# Side-chain replacements in a minibinder against carbon monoxide dehydrogenase

The target is carbon monoxide dehydrogenase from Alphaproteobacteria, possibly a single domain of it.

Target sequence: MDLQNTQVIAAPRSEVWAAINDPDVLKRCIPGCEEIERVSDTELDAKITLKIGPVKASFKGKVTYEDVREPESLTLAGEGSGGVAGSAKGSADVTLKEVPEGTELSYEVRVNISGKIAQLGSRLINSTAKKLTGQFFERLEAEFAQAE

Starting binder: GPEDLSPEQIEEDKAFFKRFARSFIKEMRKQGNPKVDEAIASYKKGAKEYWNDDENLDPVFAQ

Backbone model:
């Protein structure tokens, strides 16, 4: 399942780049993120609790920065386990372009779910992934709303 | 969300989540997890909020 969008953030590209690479910013932007900690230059450990329909599911896993071309593009790759609920994998390809209004952020997100939770079928999984992806990038943009 | 679903789809989803929750709690009990009651309460709260109803869910978790 693929999600793509483009948005303009009213901030310099270097600041948007720094925010995407800052674990404290990511903690605020990732819905349900309870803990996130950098463990190497490219790896973060995370604990995330999500609502999927009537169910709260906790996932523990890893976020990895891949294919980094500062300050233009990177891939955020994630994988995690929710125990009995199942496993999740995802990636977000992110590109930043300087524009007169600030930074044009483009993303392409892919998500794969396995285990018991995958039995929900593509409809609920896709709608949940779209909501969470949208919230992430909306919150990321909001980090800059007071910068002016 | 459920507002976008037909009545038939809502009932199918409700049945699925009840089976999912029963299976999840059964596994927790098998493993001796001390947080079984918290998990049941969490699901009841989530179901009330998500479906916007007060269905009695005690039968779902009876053994």

Every structure and binding outcome described here is a computational prediction, not a measurement.

## Trial 1: F16E+Y50K

In the starting binder, Phe16 on the first helix rests against the target's Gln119 and Leu120, and Tyr50 on the second helix covers the target's Gly53 and Pro54. Benchmarked against this initial working design, the variant ranks far lower for predicted binding. It has no reliable placement on the target. Trading two rings for charged groups probably removes too much nonpolar contact, though their shares cannot be separated.

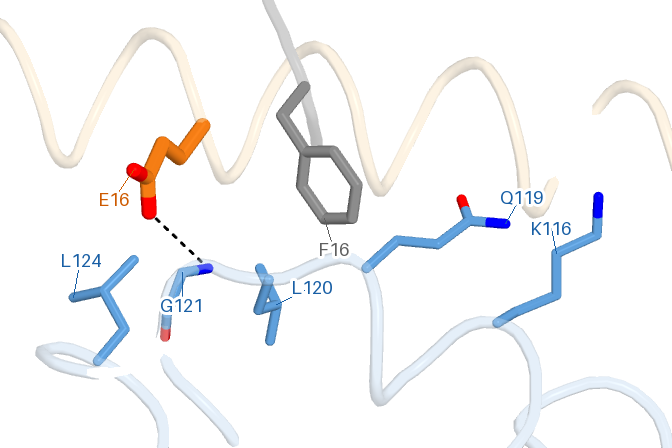
F16E near the target's Gln119 and Leu120, with the old side chain gray, the new one orange and target residues blue. Here and below, any dashes link polar atoms that lie close in one sampled model; the text goes by what most predictions agree on, which may be fewer bonds.

## Trial 2: D13G+F20Q

On the first helix, Asp13 forms a salt bridge with the target's Arg123, while Phe20 sits among the target's Val55, Ala85, Lys116 and Ile117. Together, the replacements severely compromise predicted affinity. No trustworthy complex emerges. Glycine gives up the charge and tends to destabilize helices, and polar glutamine seems ill suited to a largely hydrophobic site.

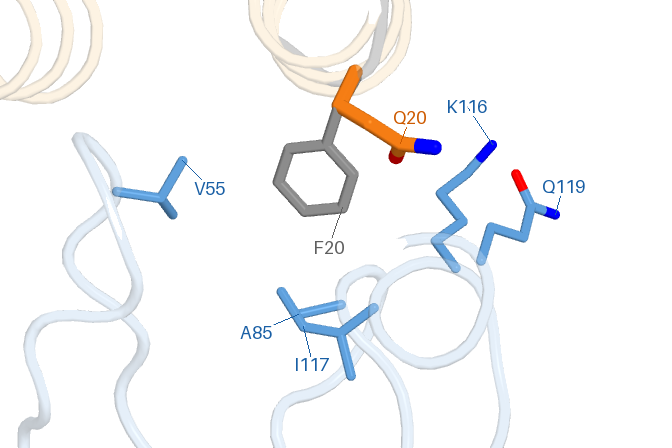
F20Q laid onto the earlier design's pose, beside the target's Val55, Ala85, Lys116 and Ile117.

## Trial 3: F17V+Y50L

The binder's Phe17 spans the target's Pro54, Val55, Leu120 and Leu124, while Tyr50 covers the target's Gly53 and Pro54. With this change, the modelled hold is looser. Val17 retains only Pro54 and Leu120, and Leu50 only Gly53. The binder's Trp51 picks up Pro54, but the smaller side chains apparently cover less than the rings do.

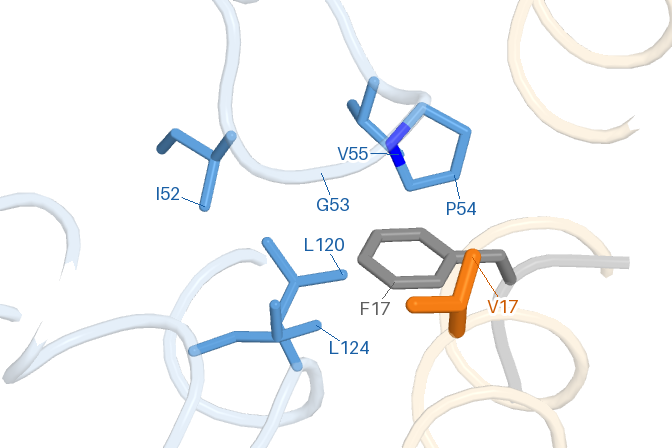
F17V with the target's Pro54, Val55, Leu120 and Leu124.

## Trial 4: D13E+E27K

The binder's Asp13 pairs with the target's Arg123, and Glu27, further along the helix, leans on the target's Val84. These replacements weaken the predicted interaction. Glu13 keeps the salt bridge, whereas Lys27 finds no lasting partner. That lost contact, with a positive charge added near the target's Lys116, is a plausible cause.

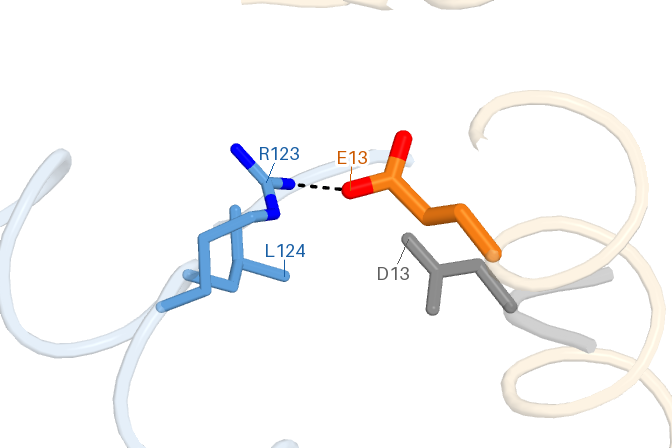
D13E beside the target's Arg123 and Leu124.

## Trial 5: S23N+Y50I

Ser23, on the binder's first helix, hydrogen-bonds to the target's Lys116, and Tyr50 lies over the target's Gly53 and Pro54. The variant's predicted grip loosens. Its position is too uncertain for contacts to be read. Asparagine may not reproduce serine's geometry, and isoleucine lacks a flat face to lay against proline.

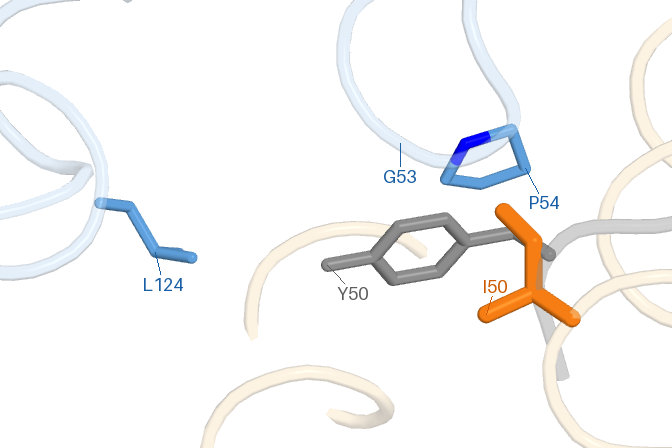
Y50I near the target's Gly53, Pro54 and Leu124.

## Trial 6: L5M+A47Y

Leu5, in the binder's opening loop, touches the target's Arg123, while Ala47 on the second helix only grazes the target's Pro54. The pair pushes predicted binding sharply upward, and both replacements enter the working design.

Met5 still touches Arg123, and Tyr47 remains marginal to Pro54. The gains lie elsewhere in the binder: Gln9 meets Arg123 and makes a backbone hydrogen bond with it, and Glu12 adds a salt bridge. Fuller engagement of this arginine plausibly outweighs contacts lost by the binder's Phe16, Phe17 and Tyr43. Neither replacement can be credited alone.

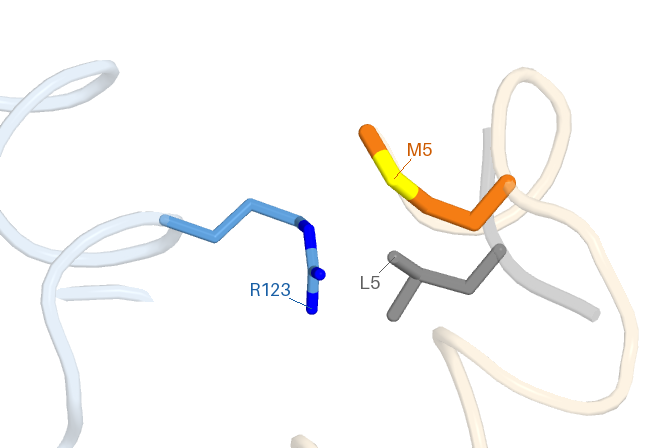
L5M next to the target's Arg123.

## Trial 7: S6T+F24L

The binder's loop residue Ser6 has no persistent target contact, while Phe24 on the first helix meets the target's Val84 and Ala85. Against the new working design, the variant ranks lower for predicted binding. Thr6 stays clear of the target, and Leu24 keeps both partners. However, the binder's Met5 and Gln9 release Arg123, suggesting an indirect cost at the start of the chain.

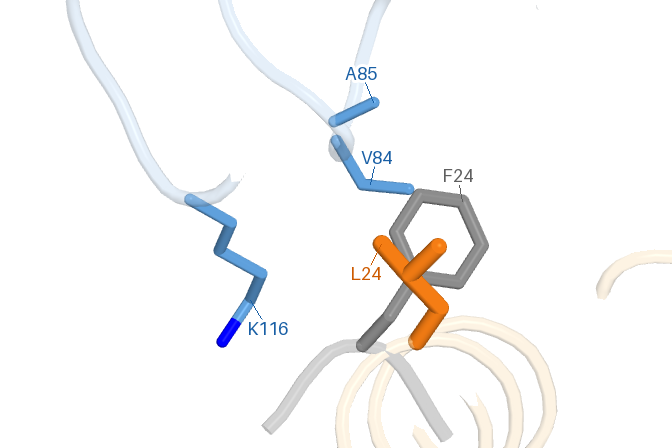
F24L with the target's Val84, Ala85 and Lys116.

## Trial 8: S6T+S23D

The binder's Ser6 lies off the interface, and Ser23 hydrogen-bonds to the target's Lys116. Introduced together, these replacements greatly reduce predicted affinity. Despite its complementary charge, Asp23 only brushes the lysine. Interactions of the binder's Gln9, Glu12 and Asp13 with Arg123 also fall away. Both variants carrying Thr6 disturb that cluster, hinting that the loop helps position it.

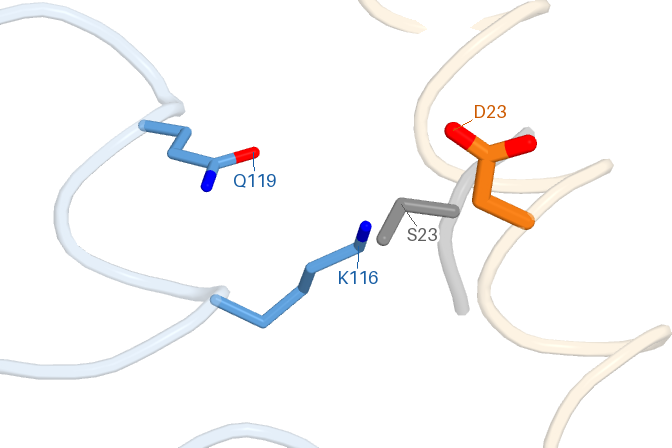
S23D near the target's Lys116 and Gln119.

## Trial 9: F17M+F24W

The binder's Phe17 now contacts the target's Pro54, Val55 and Leu120, and Phe24 the target's Val84 and Ala85. After the change, the computed hold is much looser. The variant has no dependable binding arrangement. Both new residues are hydrophobic, so shape may be the issue: methionine lacks a rigid ring, and tryptophan may be too bulky.

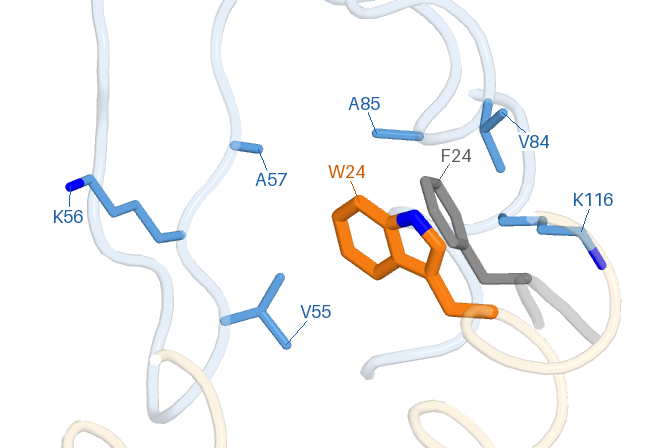
F24W near the target's Val84, Ala85 and Lys116.

## Trial 10: Q9R+F17W

The binder's Gln9 touches and hydrogen-bonds with the target's Arg123, while Phe17 rests on the target's Pro54, Val55 and Leu120. This combination greatly weakens the predicted interaction. Trp17 extends its reach to the target's Ile52 and Leu124, but Arg9 makes no stable contact, and the binder's Met5, Glu12 and Asp13 all lose interactions with Arg123. Repulsion between the arginines or displacement by the larger ring could explain this.

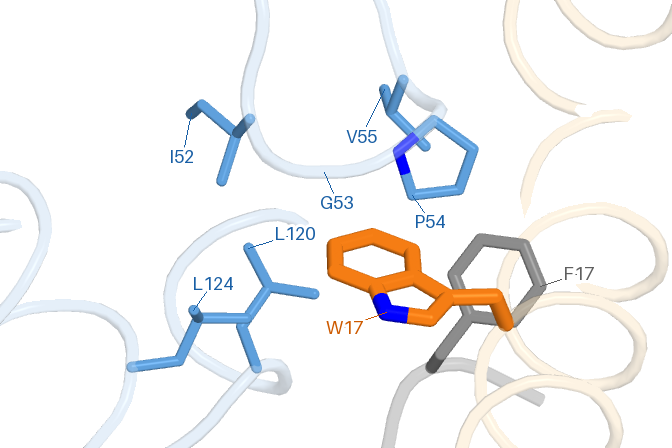
F17W among the target's Ile52, Pro54, Val55, Leu120 and Leu124.

## Trial 11: F20W+G46V

The binder's Phe20 nestles among the target's Val55, Lys116, Ile117 and Leu120, and Gly46 on the second helix skims the target's Pro54. The modelled grip loosens drastically. No convincing complex is found. Both replacements add bulk where the surfaces already meet, so crowding is a reasonable guess.

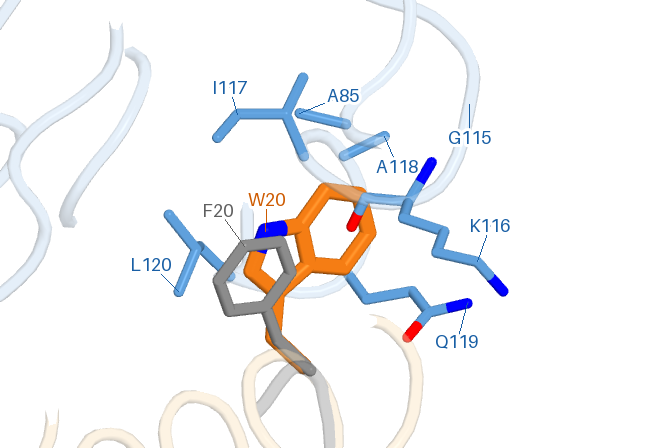
F20W laid onto the earlier design's pose, near the target's Lys116, Ile117 and Leu120.

## Trial 12: D13S+Q31V

The binder's Asp13 lies against the target's Arg123 in a salt bridge, while Gln31 lightly contacts the target's Val84. The replacements drive predicted binding steeply downward. The binder's placement becomes uncertain. Serine cannot supply the negative charge, which is the likelier problem, although valine's low helix propensity may contribute.

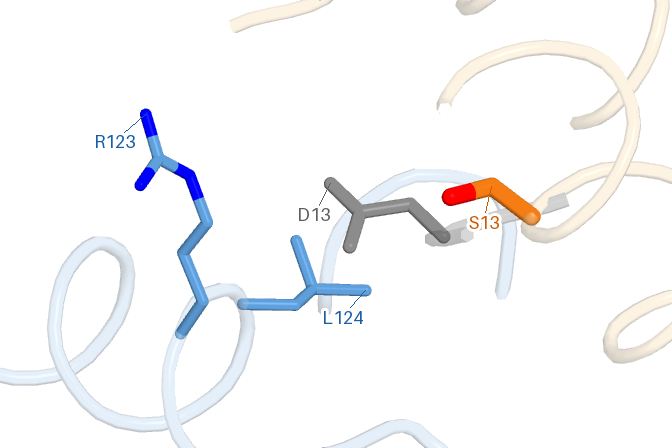
D13S beside the target's Arg123 and Leu124.

## Trial 13: G46L+Y50L

The binder's Gly46 grazes the target's Pro54, and Tyr50, one turn away, covers the target's Gly53, Pro54 and Leu124. The variant ranks far below the working design for predicted binding. It cannot be placed with confidence. Leu46 may obstruct the approach to the target's loop just where Leu50 offers less surface.

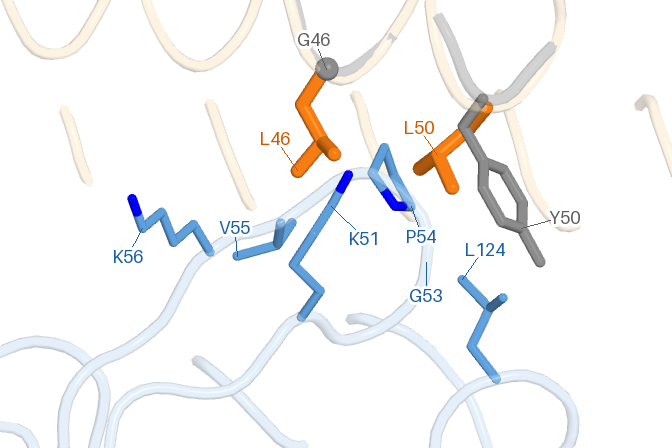
G46L+Y50L laid onto the earlier design's pose, near the target's Gly53, Pro54 and Leu124.

## Trial 14: F24I+Y50L

The binder's Phe24 meets the target's Val84 and Ala85, and Tyr50 reaches the target's Gly53, Pro54 and Leu124. With both replaced, predicted affinity is reduced. Ile24 keeps its partners and adds the target's Lys116, while Leu50 loses Leu124. The shorter reach at position 50 is the more visible explanation.

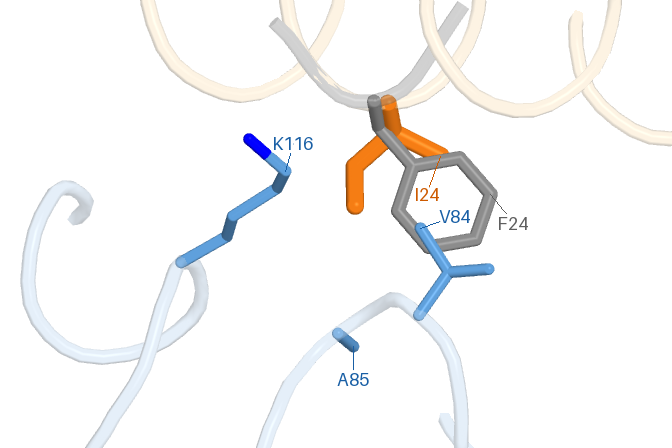
F24I with the target's Val84, Ala85 and Lys116.

## Trial 15: E27D+G46D

In the working design, Glu27 lies against the target's Lys116, and Gly46 sits at the edge of the target's Pro54. This change leaves the expected hold far looser. No reliable pose results. Asp27 preserves charge but shortens the reach, and Asp46 may force a carboxylate against a nonpolar ring.

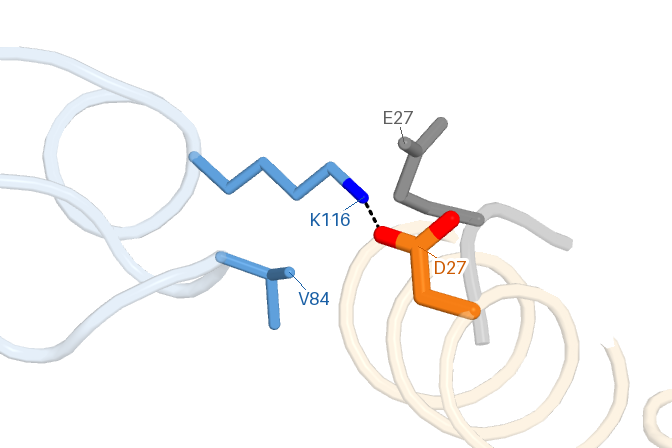
E27D near the target's Val84 and Lys116.

## Trial 16: Y47A+W51Y

On the binder's second helix, Tyr47 brushes the target's Pro54 and Trp51 rests against it. Restoring alanine while shrinking the tryptophan weakens the predicted interaction. Both positions keep similar contacts, but the binder's Met5 and Gln9 let go of Arg123, and its Lys45 approaches the target's like-charged Lys56. The two large rings may help set the binder's orientation, though their roles are not separated.

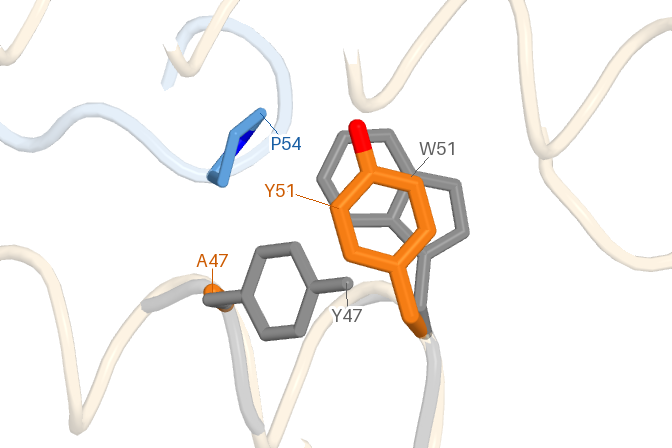
Y47A+W51Y near the target's Pro54, with the old binder laid onto the new pose.

## Trial 17: F16D+F24L

The binder's Phe16 touches the target's Leu120 and Gly121, and Phe24 the target's Val84 and Ala85. The predicted grip tightens, and both replacements join the working design.

Asp16 retains Leu120, while Leu24 keeps its partners and adds the target's Lys116. An acid may suit the positively charged surroundings of Lys116 and Arg123, but no new salt bridge appears, so the contacts explain the gain only partly. The losses with Glu16 in trial 1 and Leu24 in trial 7 may therefore owe much to the accompanying replacements.

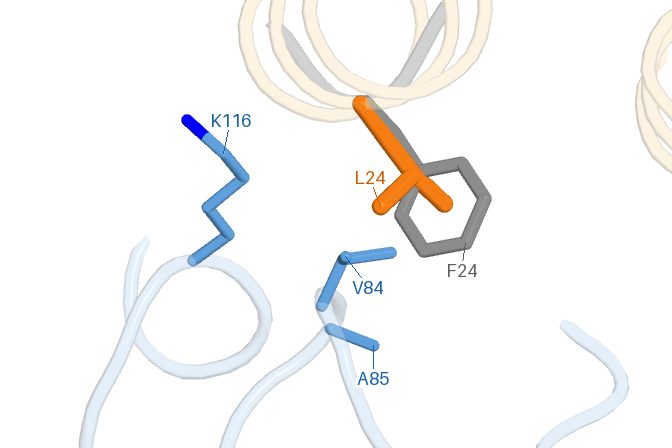
F24L beside the target's Val84, Ala85 and Lys116.

## Trial 18: R19T+G46M

The binder's Arg19, on the first helix, has only glancing contact with the target's Gln119, as does Gly46 with the target's Pro54. The pair pushes predicted binding far downward. Both new residues engage those partners more fully, yet the binder's Phe17 loses Leu120 and its Glu49 loses a salt bridge to the target's Lys51. Met46 may wedge the surfaces apart, consistent with the large losses in every variant that replaces Gly46.

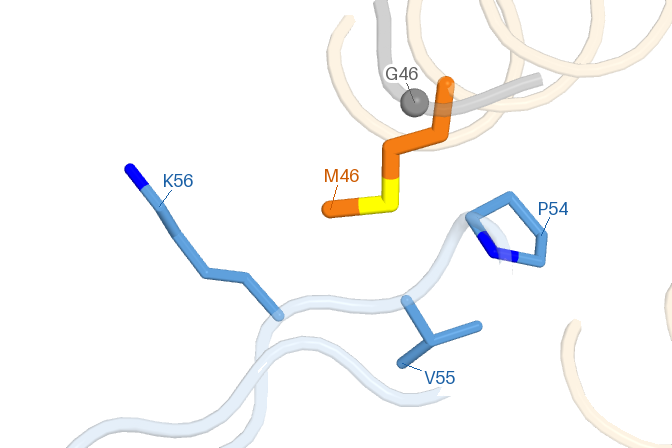
G46M near the target's Pro54, Val55 and Lys56.

## The resulting design

The best design overall is L5M+F16D+F24L+A47Y, from trial 17. It ranks far above the starting binder for predicted binding, and its interface is modelled with confidence.

Final binder: GPEDMSPEQIEEDKADFKRFARSLIKEMRKQGNPKVDEAIASYKKGYKEYWNDDENLDPVFAQ

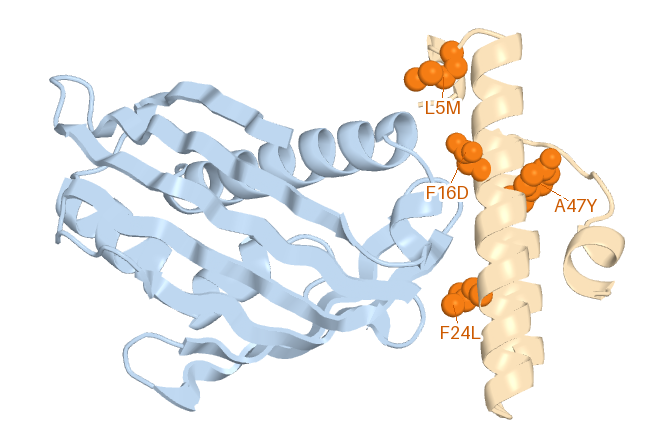
The whole final complex, with the target pale blue, the binder pale orange and side chains that differ from the start as orange spheres.

## What this target wants from a binder

The predictions favor a hydrophobic center bordered by polar contacts. Because every trial pairs two replacements, preferences at single positions remain inferences.

At the center, the favored binder keeps Phe17 and Phe20 against the target's Pro54, Val55, Ile117 and Leu120, with Tyr50 and Trp51 over the target's Pro54 loop and Tyr47 nearby. Position 24 accommodates leucine against the target's Val84 and Ala85, and position 16 can take aspartate.

At the border, the target's Arg123 is best served by the binder's Met5, Gln9, Glu12 and Asp13 together. The binder's Ser23 and Glu27 suit the target's Lys116, and its Glu49 pairs with the target's Lys51.

The models argue against adding a side chain at binder position 46, resizing the rings at 17 and 20, replacing Tyr50, removing the acid at 13, or placing positive charge at 9 or 27. Even a conservative replacement such as S6T deserves caution, since extra contacts elsewhere do not appear to compensate when the cluster around the target's Arg123 comes apart.